A minibinder against a DUF4433 domain-containing protein

The target is a DUF4433 domain-containing protein from the Bacteroidota/Chlorobiota group. The surface covered by the binder takes in one face of a helix, neighbouring strands and a loop near the C-terminus, and it mixes hydrophobic side chains with acidic ones. The binder has 68 residues and meets this surface with two helices. All structures and binding effects described here are computed, and none is measured.

Target sequence: MDLEKFIEQRPYLYHLTNVQNAESIVAEKRLYSANKIIELSGNNANDLNRRRRTDHTEILVGDKSYFLRDQRPISEKALAKCLTGGWEVADFIYHLNDRIFMWPTIDRLWRHFNRYEHENPVIFRFPTKEIIEVNPHVKFCRLNSGATRANSYLGGKAPARGEETFLPADDFNHSIREVAEVTFEGICNFNFSISTGLRPDGHFVEIPL

Starting binder sequence: QSADEYRELREEAQAKAAEAESRRDRLKAQGSTSENKKKEKNALGIKTFLNRVIAGIDEILEEEEEAK

Backbone model:
Amino acid sequence: MDLEKFIEQRPYLYHLTNVQNAESIVAEKRLYSANKIIELSGNNANDLNRRRRTDHTEILVGDKSYFLRDQRPISEKALAKCLTGGWEVADFIYHLNDRIFMWPTIDRLWRHFNRYEHENPVIFRFPTKEIIEVNPHVKFCRLNSGATRANSYLGGKAPARGEETFLPADDFNHSIREVAEVTFEGICNFNFSISTGLRPDGHFVEIPL
Amino acid sequence: QSADEYRELREEAQAKAAEAESRRDRLKAQGSTSENKKKEKNALGIKTFLNRVIAGIDEILEEEEEAK
């Protein structure tokens, strides 16, 4: 995929989080994956980084508490049928938990916002060019990474779920329109102005630094 | 048009900030346990962030008023 054309056609990336996480994002000027939060906490009890979260989970890192969203929408039985590369469910859950997720359009953001609308959501809007320049480890996903059902977009097939789920731009052999999610492993830093909002159809305001 | 939309966002942010402050007050009244101190700190973080949103909106609304 032509990354320069992607940036031109998708000038913003949207991150959805719980308001509980929002102040540390602004204060530290970075985002953490779930796996990075677990690593920094020093507490990976019962292989938390490889387990589907059935409930919202709070992780303490020093004196800060991070809110990790539940993963109830993921069907482990359906996911097991989509796995590639000899992976087990826990391997793919680890792969998901490695990532910070962003959505390249308001329409794609709506699908996640509707799931979490009553859980105090906050939206950060990042300029695509700048966030990718600072974070060249960007990867792209063709479908909602939690989706496991057969889909006409895939010619009636279930999506493959494995190492190939998240690809760099050069290996993403699909159109810009087909990008459902944009991800960053581990840490996503920023050193530029960002905006925030409370709804996908609402106004975004620049946060005073 | 947009001024009214910013005022609606401001009202939502204010309501959520007030809820976070009320939660802090209730947690203080319940006693100084390790769990309650953690929840108070989370509620403070929520209030701090929403006040940043309110400040950003107030700058926008002030600029619009000055342009009249």

In the starting model, the binder's second helix sets F49 among target V19, A22, E23, V26, V122, F124 and T196. Binder I46, T48 and R52 surround it, while binder K38 and K41 reach target L60 and D63. The first helix lies against target L198 and H203. Each candidate is made by changing binder residues in the best design so far, and is compared with that design.

Candidate 1 carries T48N. With this change in place, predicted binding is weaker than for the starting design. Binder T48, on the second helix, rests against target E23, and with asparagine there the complex cannot be modelled reliably. Asparagine is short, lacks threonine's methyl group and is a poor helix former, any of which could contribute. The change is dropped.

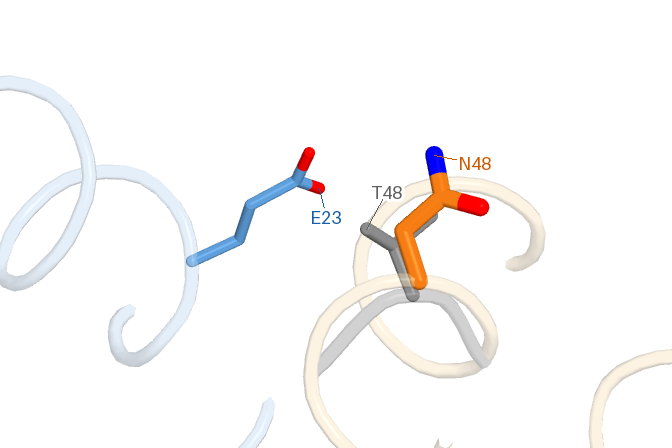
Binder change T48N beside target E23, with the old side chain in gray, the new one in orange and the target in blue. The close-ups each come from a single predicted structure, whose polar contacts are dashed; the text follows the consensus of the predictions, so the two can differ.

Candidate 2 combines E5L and R52A. Think of the pair as a large downgrade to predicted binding. Binder E5, on the first helix, hydrogen-bonds to target H203, while binder R52 forms a salt bridge with target E23 and lies against V26 and I207. Leucine and alanine cannot make those polar interactions, which may explain why no dependable pose emerges, though their separate costs are unknown. The starting design stays.

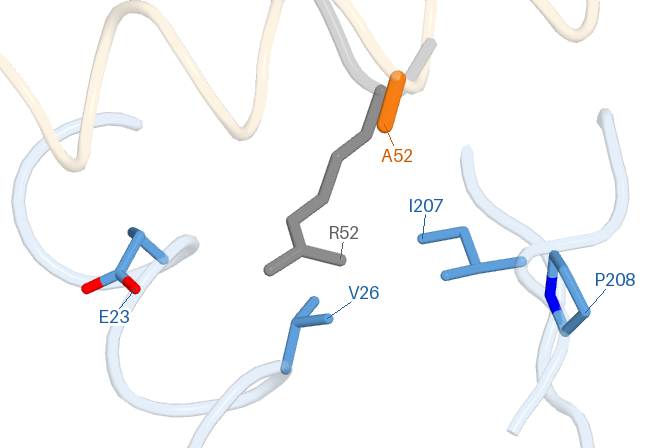
Binder change R52A with target E23, V26, I207 and P208.

Candidate 3 has E12K and I60P. What these changes do to modelled binding is weaken it greatly. Binder E12 touches target L198 and binder I60 touches target V205, but the candidate's placement is too uncertain to assign new contacts. Proline probably disturbs the second helix, and the charge reversal on the first may add to the cost. Neither is kept.

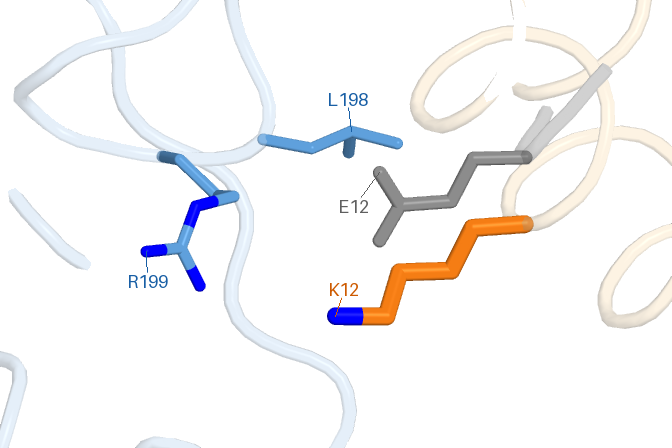
Binder change E12K with target L198 and R199.

Candidate 4 changes two residues, N42S and R52N. The predicted effect is a looser hold on the target. Binder N42 normally leans on target Q20, and binder R52 pairs with target E23. The new pose is again uncertain. A plausible cause is that asparagine has neither the charge nor the reach of arginine, although the serine may also matter. Both changes are discarded.

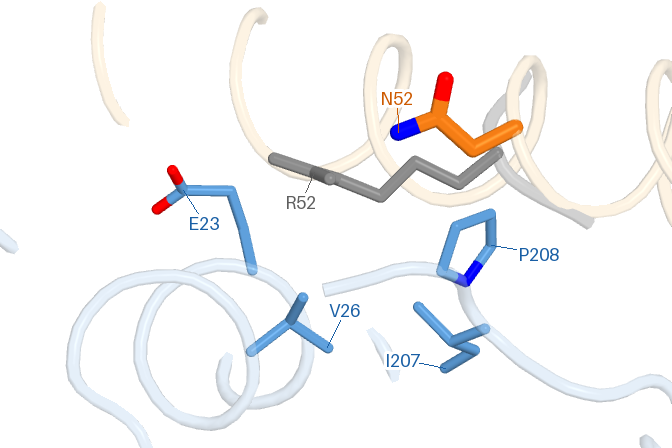
Binder change R52N with target E23, V26, I207 and P208.

Candidate 5 is the K38R variant, and the computed verdict is a much improved binder. Lysine at this second-helix position lies against target L60. Arginine keeps that contact and adds a salt bridge to target E58, probably because its longer side chain and broad guanidinium group meet the carboxylate more easily. Nearby, binder N42 moves from target Q20 to F67, and binder K41 loses its close packing with target D63. K38R is carried forward in the new best design so far.

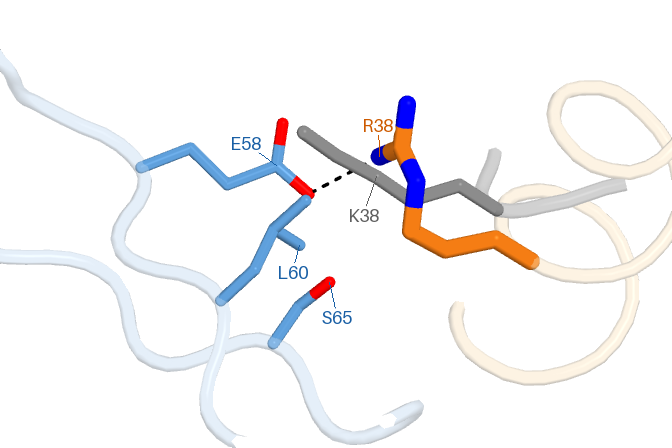
Binder change K38R with target E58, L60 and S65.

Candidate 6 carries E12K and R38K. With both in place, predicted binding is far weaker than for the best design so far. Back as lysine, binder residue 38 loses target E58 and L60 and has no steady partner. Binder residue 12, which touched target L198 as glutamate, now puts a positive charge near target R199. The lost salt bridge and the new repulsion could both contribute, and neither change is kept.

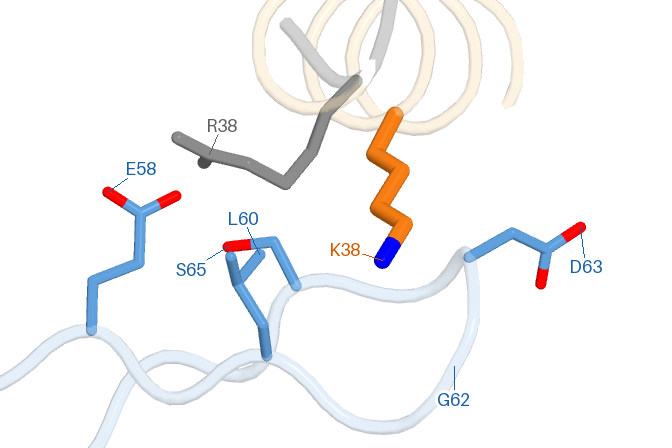
Binder change R38K with target E58, L60, G62, D63 and S65.

Candidate 7 introduces G45Y on the second helix. Think of it as a downgrade to predicted binding. The glycine only grazes target E23, whereas tyrosine lies against E23 and K64. Other contacts also appear, including binder Q1 with target H203, and binder N42 switches from target F67 to Q20. These contacts do not explain the loss, though a bulky ring may sit poorly between charged side chains. Glycine stays.

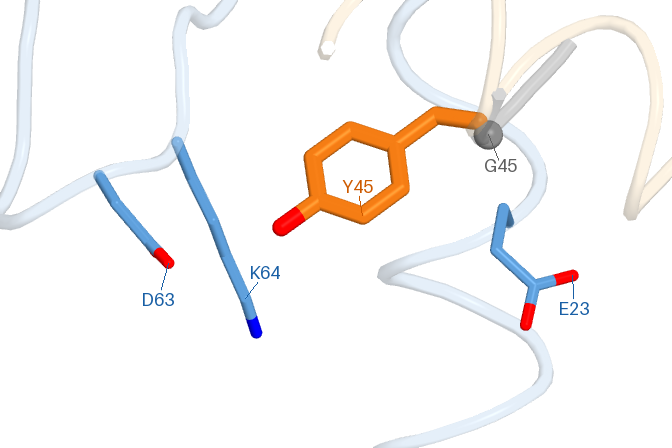
Binder change G45Y with target E23, D63 and K64.

Candidate 8 pairs I46L with R52Y. What they do to computed binding is weaken it sharply. Binder residue 46 keeps target V19 but trades Q20 for N120. Tyrosine at binder position 52 keeps target V26 but loses I207 and the E23 salt bridge. The whole binder shifts, gaining a bridge from its K41 to target E58 while its E5 loses the hydrogen bond to target H203. Altered branching, lost charge or both may unseat it. The pair is dropped.

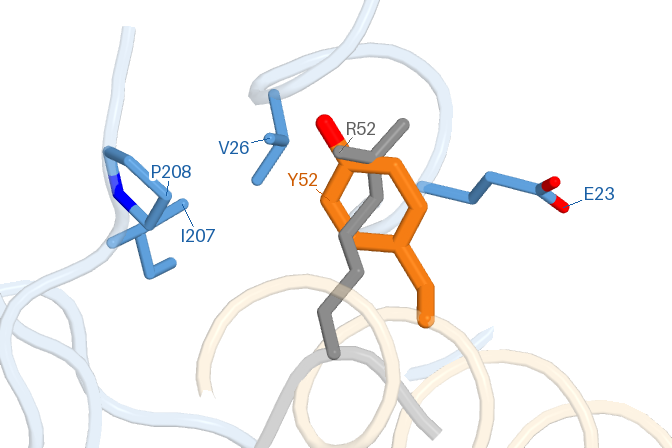
Binder change R52Y with target E23, V26, I207 and P208.

Candidate 9 makes the changes I46T and F49L. The modelled hold on the target is far looser. Binder I46 covers target V19 and Q20, and the ring of binder F49 fills the largely hydrophobic patch around target V26, V122 and F124. No trustworthy pose is found for the replacements. Threonine is smaller and more polar than isoleucine, and leucine is smaller than phenylalanine, so together they probably leave the centre of the site underfilled. Both original residues stay.

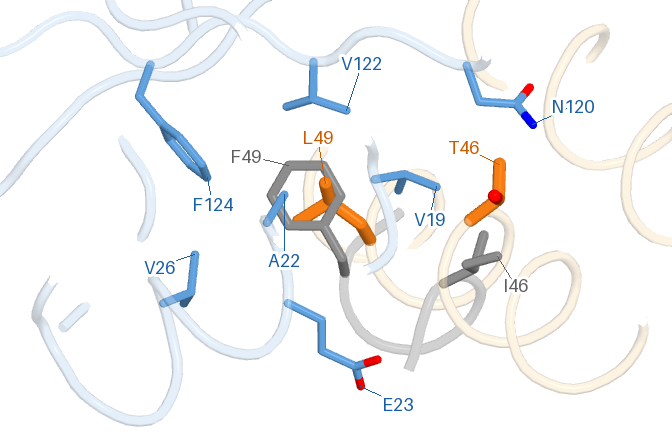
Binder changes F49L and I46T with target V19, A22, E23, V26, N120, V122 and F124.

Candidate 10 is the variant with A15S and R38K, and the predicted verdict is a badly impaired binder. Binder residue 15, on the first helix, makes no lasting target contact as either alanine or serine. Lysine at binder position 38 only brushes target E58, without arginine's salt bridge or its contact with L60. That loss is the likelier cause, given candidate 5, though serine could also destabilize the helix. Neither change is retained.

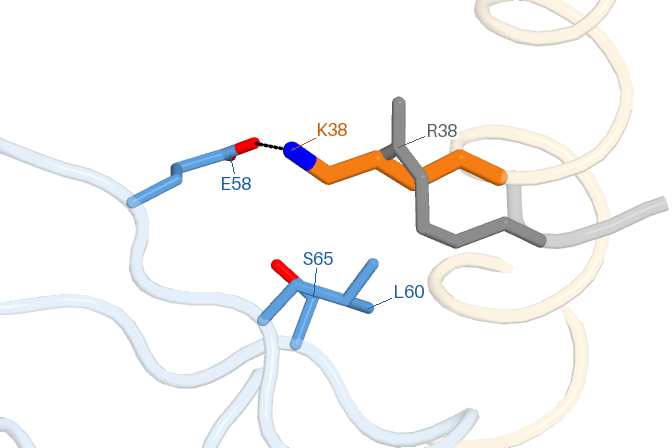
Binder change R38K with target E58, L60 and S65.

Candidate 11 carries K16L and R38W. With these in place, binding is expected to be far weaker than for the best design so far. Binder residue 16 skims target L198 both before and after. Tryptophan at binder position 38 leaves target E58 and L60 for H56 and F67, and the pose moves, taking binder E5 and Y6 away from target H203. Aromatic contact appears to be a poor substitute for the salt bridge, although K16L is not tested alone. Both are discarded.

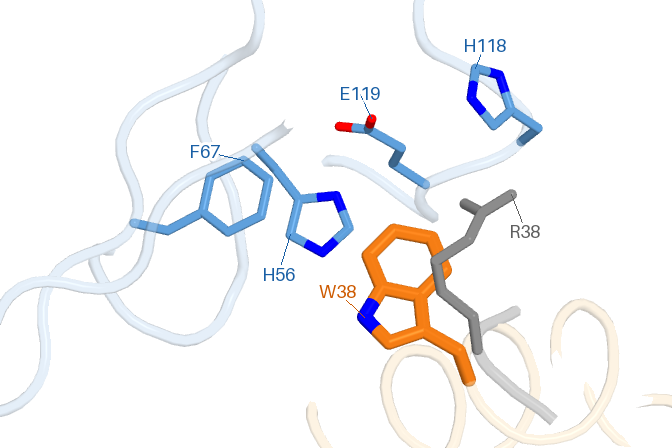
Binder change R38W, with the old binder laid onto the new pose, beside target H56, F67, H118 and E119.

Candidate 12 combines R38K and D58Y. Think of them as a large predicted downgrade. Binder residue 58, on the second helix, has no stable target contact in either form. The lysine still reaches target L60 but makes no bridge to target E58, and binder N42 returns from target F67 to Q20. This resembles the starting arrangement and suggests that touching L60 is not enough. The best design so far is unchanged.

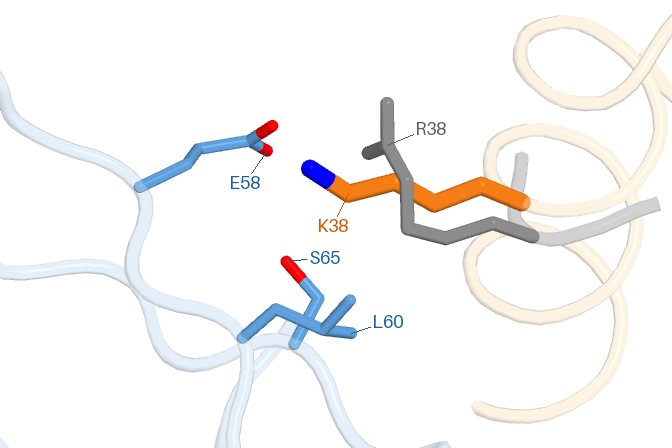
Binder change R38K beside target E58, L60 and S65.

Candidate 13 has T48R. What this does to predicted binding is leave it about as it is. Arginine rests against target E23 as threonine does, and no salt bridge appears despite the opposite charges. The position seems to accept a long side chain without gaining from it, perhaps because binder R52 already pairs with that glutamate. Threonine stays.

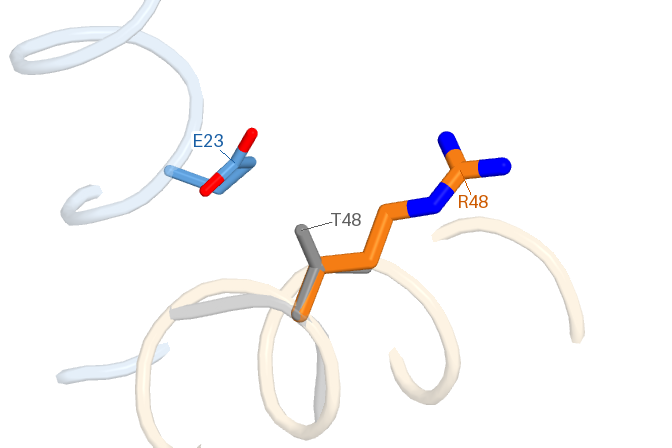
Binder change T48R with target E23.

Candidate 14 makes the changes Q1S and K41R. The computed hold on the target is tighter. Binder residue 1, at the chain's tip, has no steady target contact before or after. Binder residue 41 exchanges a salt bridge with target D63 for a hydrogen bond to the backbone of D63. Arginine offers several hydrogen-bond donors and may anchor this target loop better, but its effect cannot be separated from that of Q1S. Both changes join K38R in the best design so far.

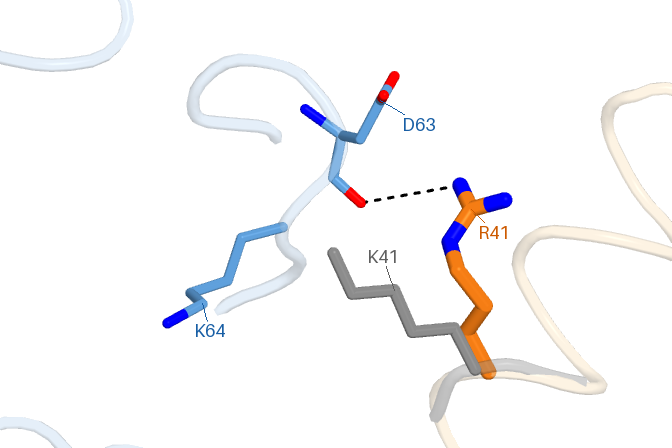
Binder change K41R with target D63 and K64.

Candidate 15 is the variant with I46L and T48K, and the modelled verdict is a severely impaired binder. Leucine again touches target V19 and N120 instead of V19 and Q20, and binder residue 48 loses target E23. The binder shifts, so that its R41 bridges to target E58 and its N42 hydrogen-bonds to target N18, while its E5 and Y6 leave target H203. The similar shift in candidate 8 casts suspicion on I46L, though neither candidate isolates it. Both changes are dropped.

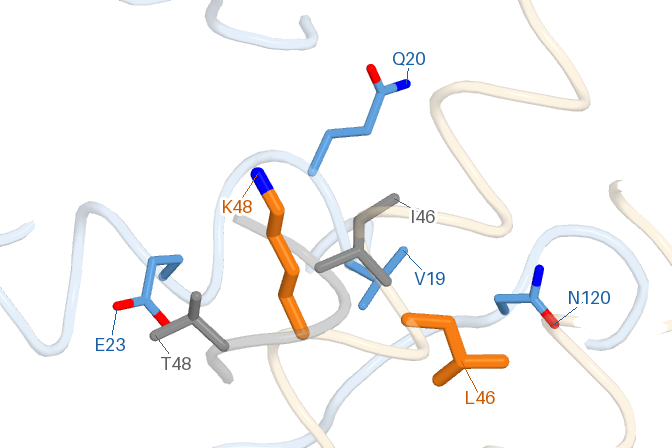
Binder changes I46L and T48K with target V19, Q20, E23 and N120.

Candidate 16 carries A13I and E66K. With both in place, predicted binding is stronger than for the best design so far. Binder A13, on the first helix, hardly reaches target L198, whereas isoleucine settles against it. Binder K16 also meets L198 as binder L9 lets go, binder V53 gains target T196, and binder N42 moves from target F67 to Q20. Binder residue 66 has no steady target contact either way. Better hydrophobic cover of target L198 is a reasonable explanation, though an indirect effect of E66K remains possible. Both are kept.

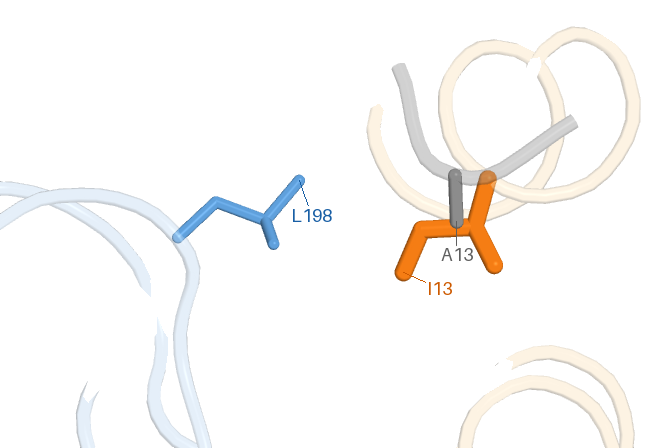
Binder change A13I with target L198.

The best design overall is candidate 16, which carries Q1S, A13I, K38R, K41R and E66K. It is predicted to bind far better than the starting design, and its interface is modelled with confidence.

Final binder sequence: SSADEYRELREEIQAKAAEAESRRDRLKAQGSTSENKRKERNALGIKTFLNRVIAGIDEILEEEEKAK

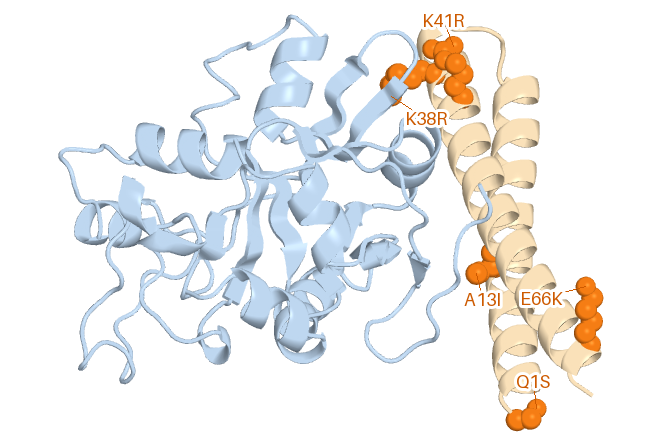
The whole final complex, with the target in pale blue, the binder in pale orange and the side chains that differ from the start as orange spheres.

Against this target, the predictions favor a hydrophobic centre bordered by well-placed arginines. The centre has an aromatic ring at binder position 49 and a beta-branched isoleucine at 46, over the target patch around V19, V26, V122 and F124. Binder V53, I57 and I60 extend the nonpolar surface to target V205. The clearest preference is for arginine at binder position 38, bridging to target E58 while lying against L60. Paired changes also support binder R52 at target E23, binder R41 at the backbone of target D63, and binder I13 at target L198. Every retained design keeps binder E5 and Y6 against target H203.

The predictions disfavor lysine at binder position 38, tyrosine at 45 and asparagine at 48, where threonine and arginine do about equally well. With less certainty, because the changes come in pairs, they also argue against tryptophan at 38, replacing I46 or R52, shrinking F49, putting proline in the second helix, and placing a positive charge at binder position 12 next to target R199.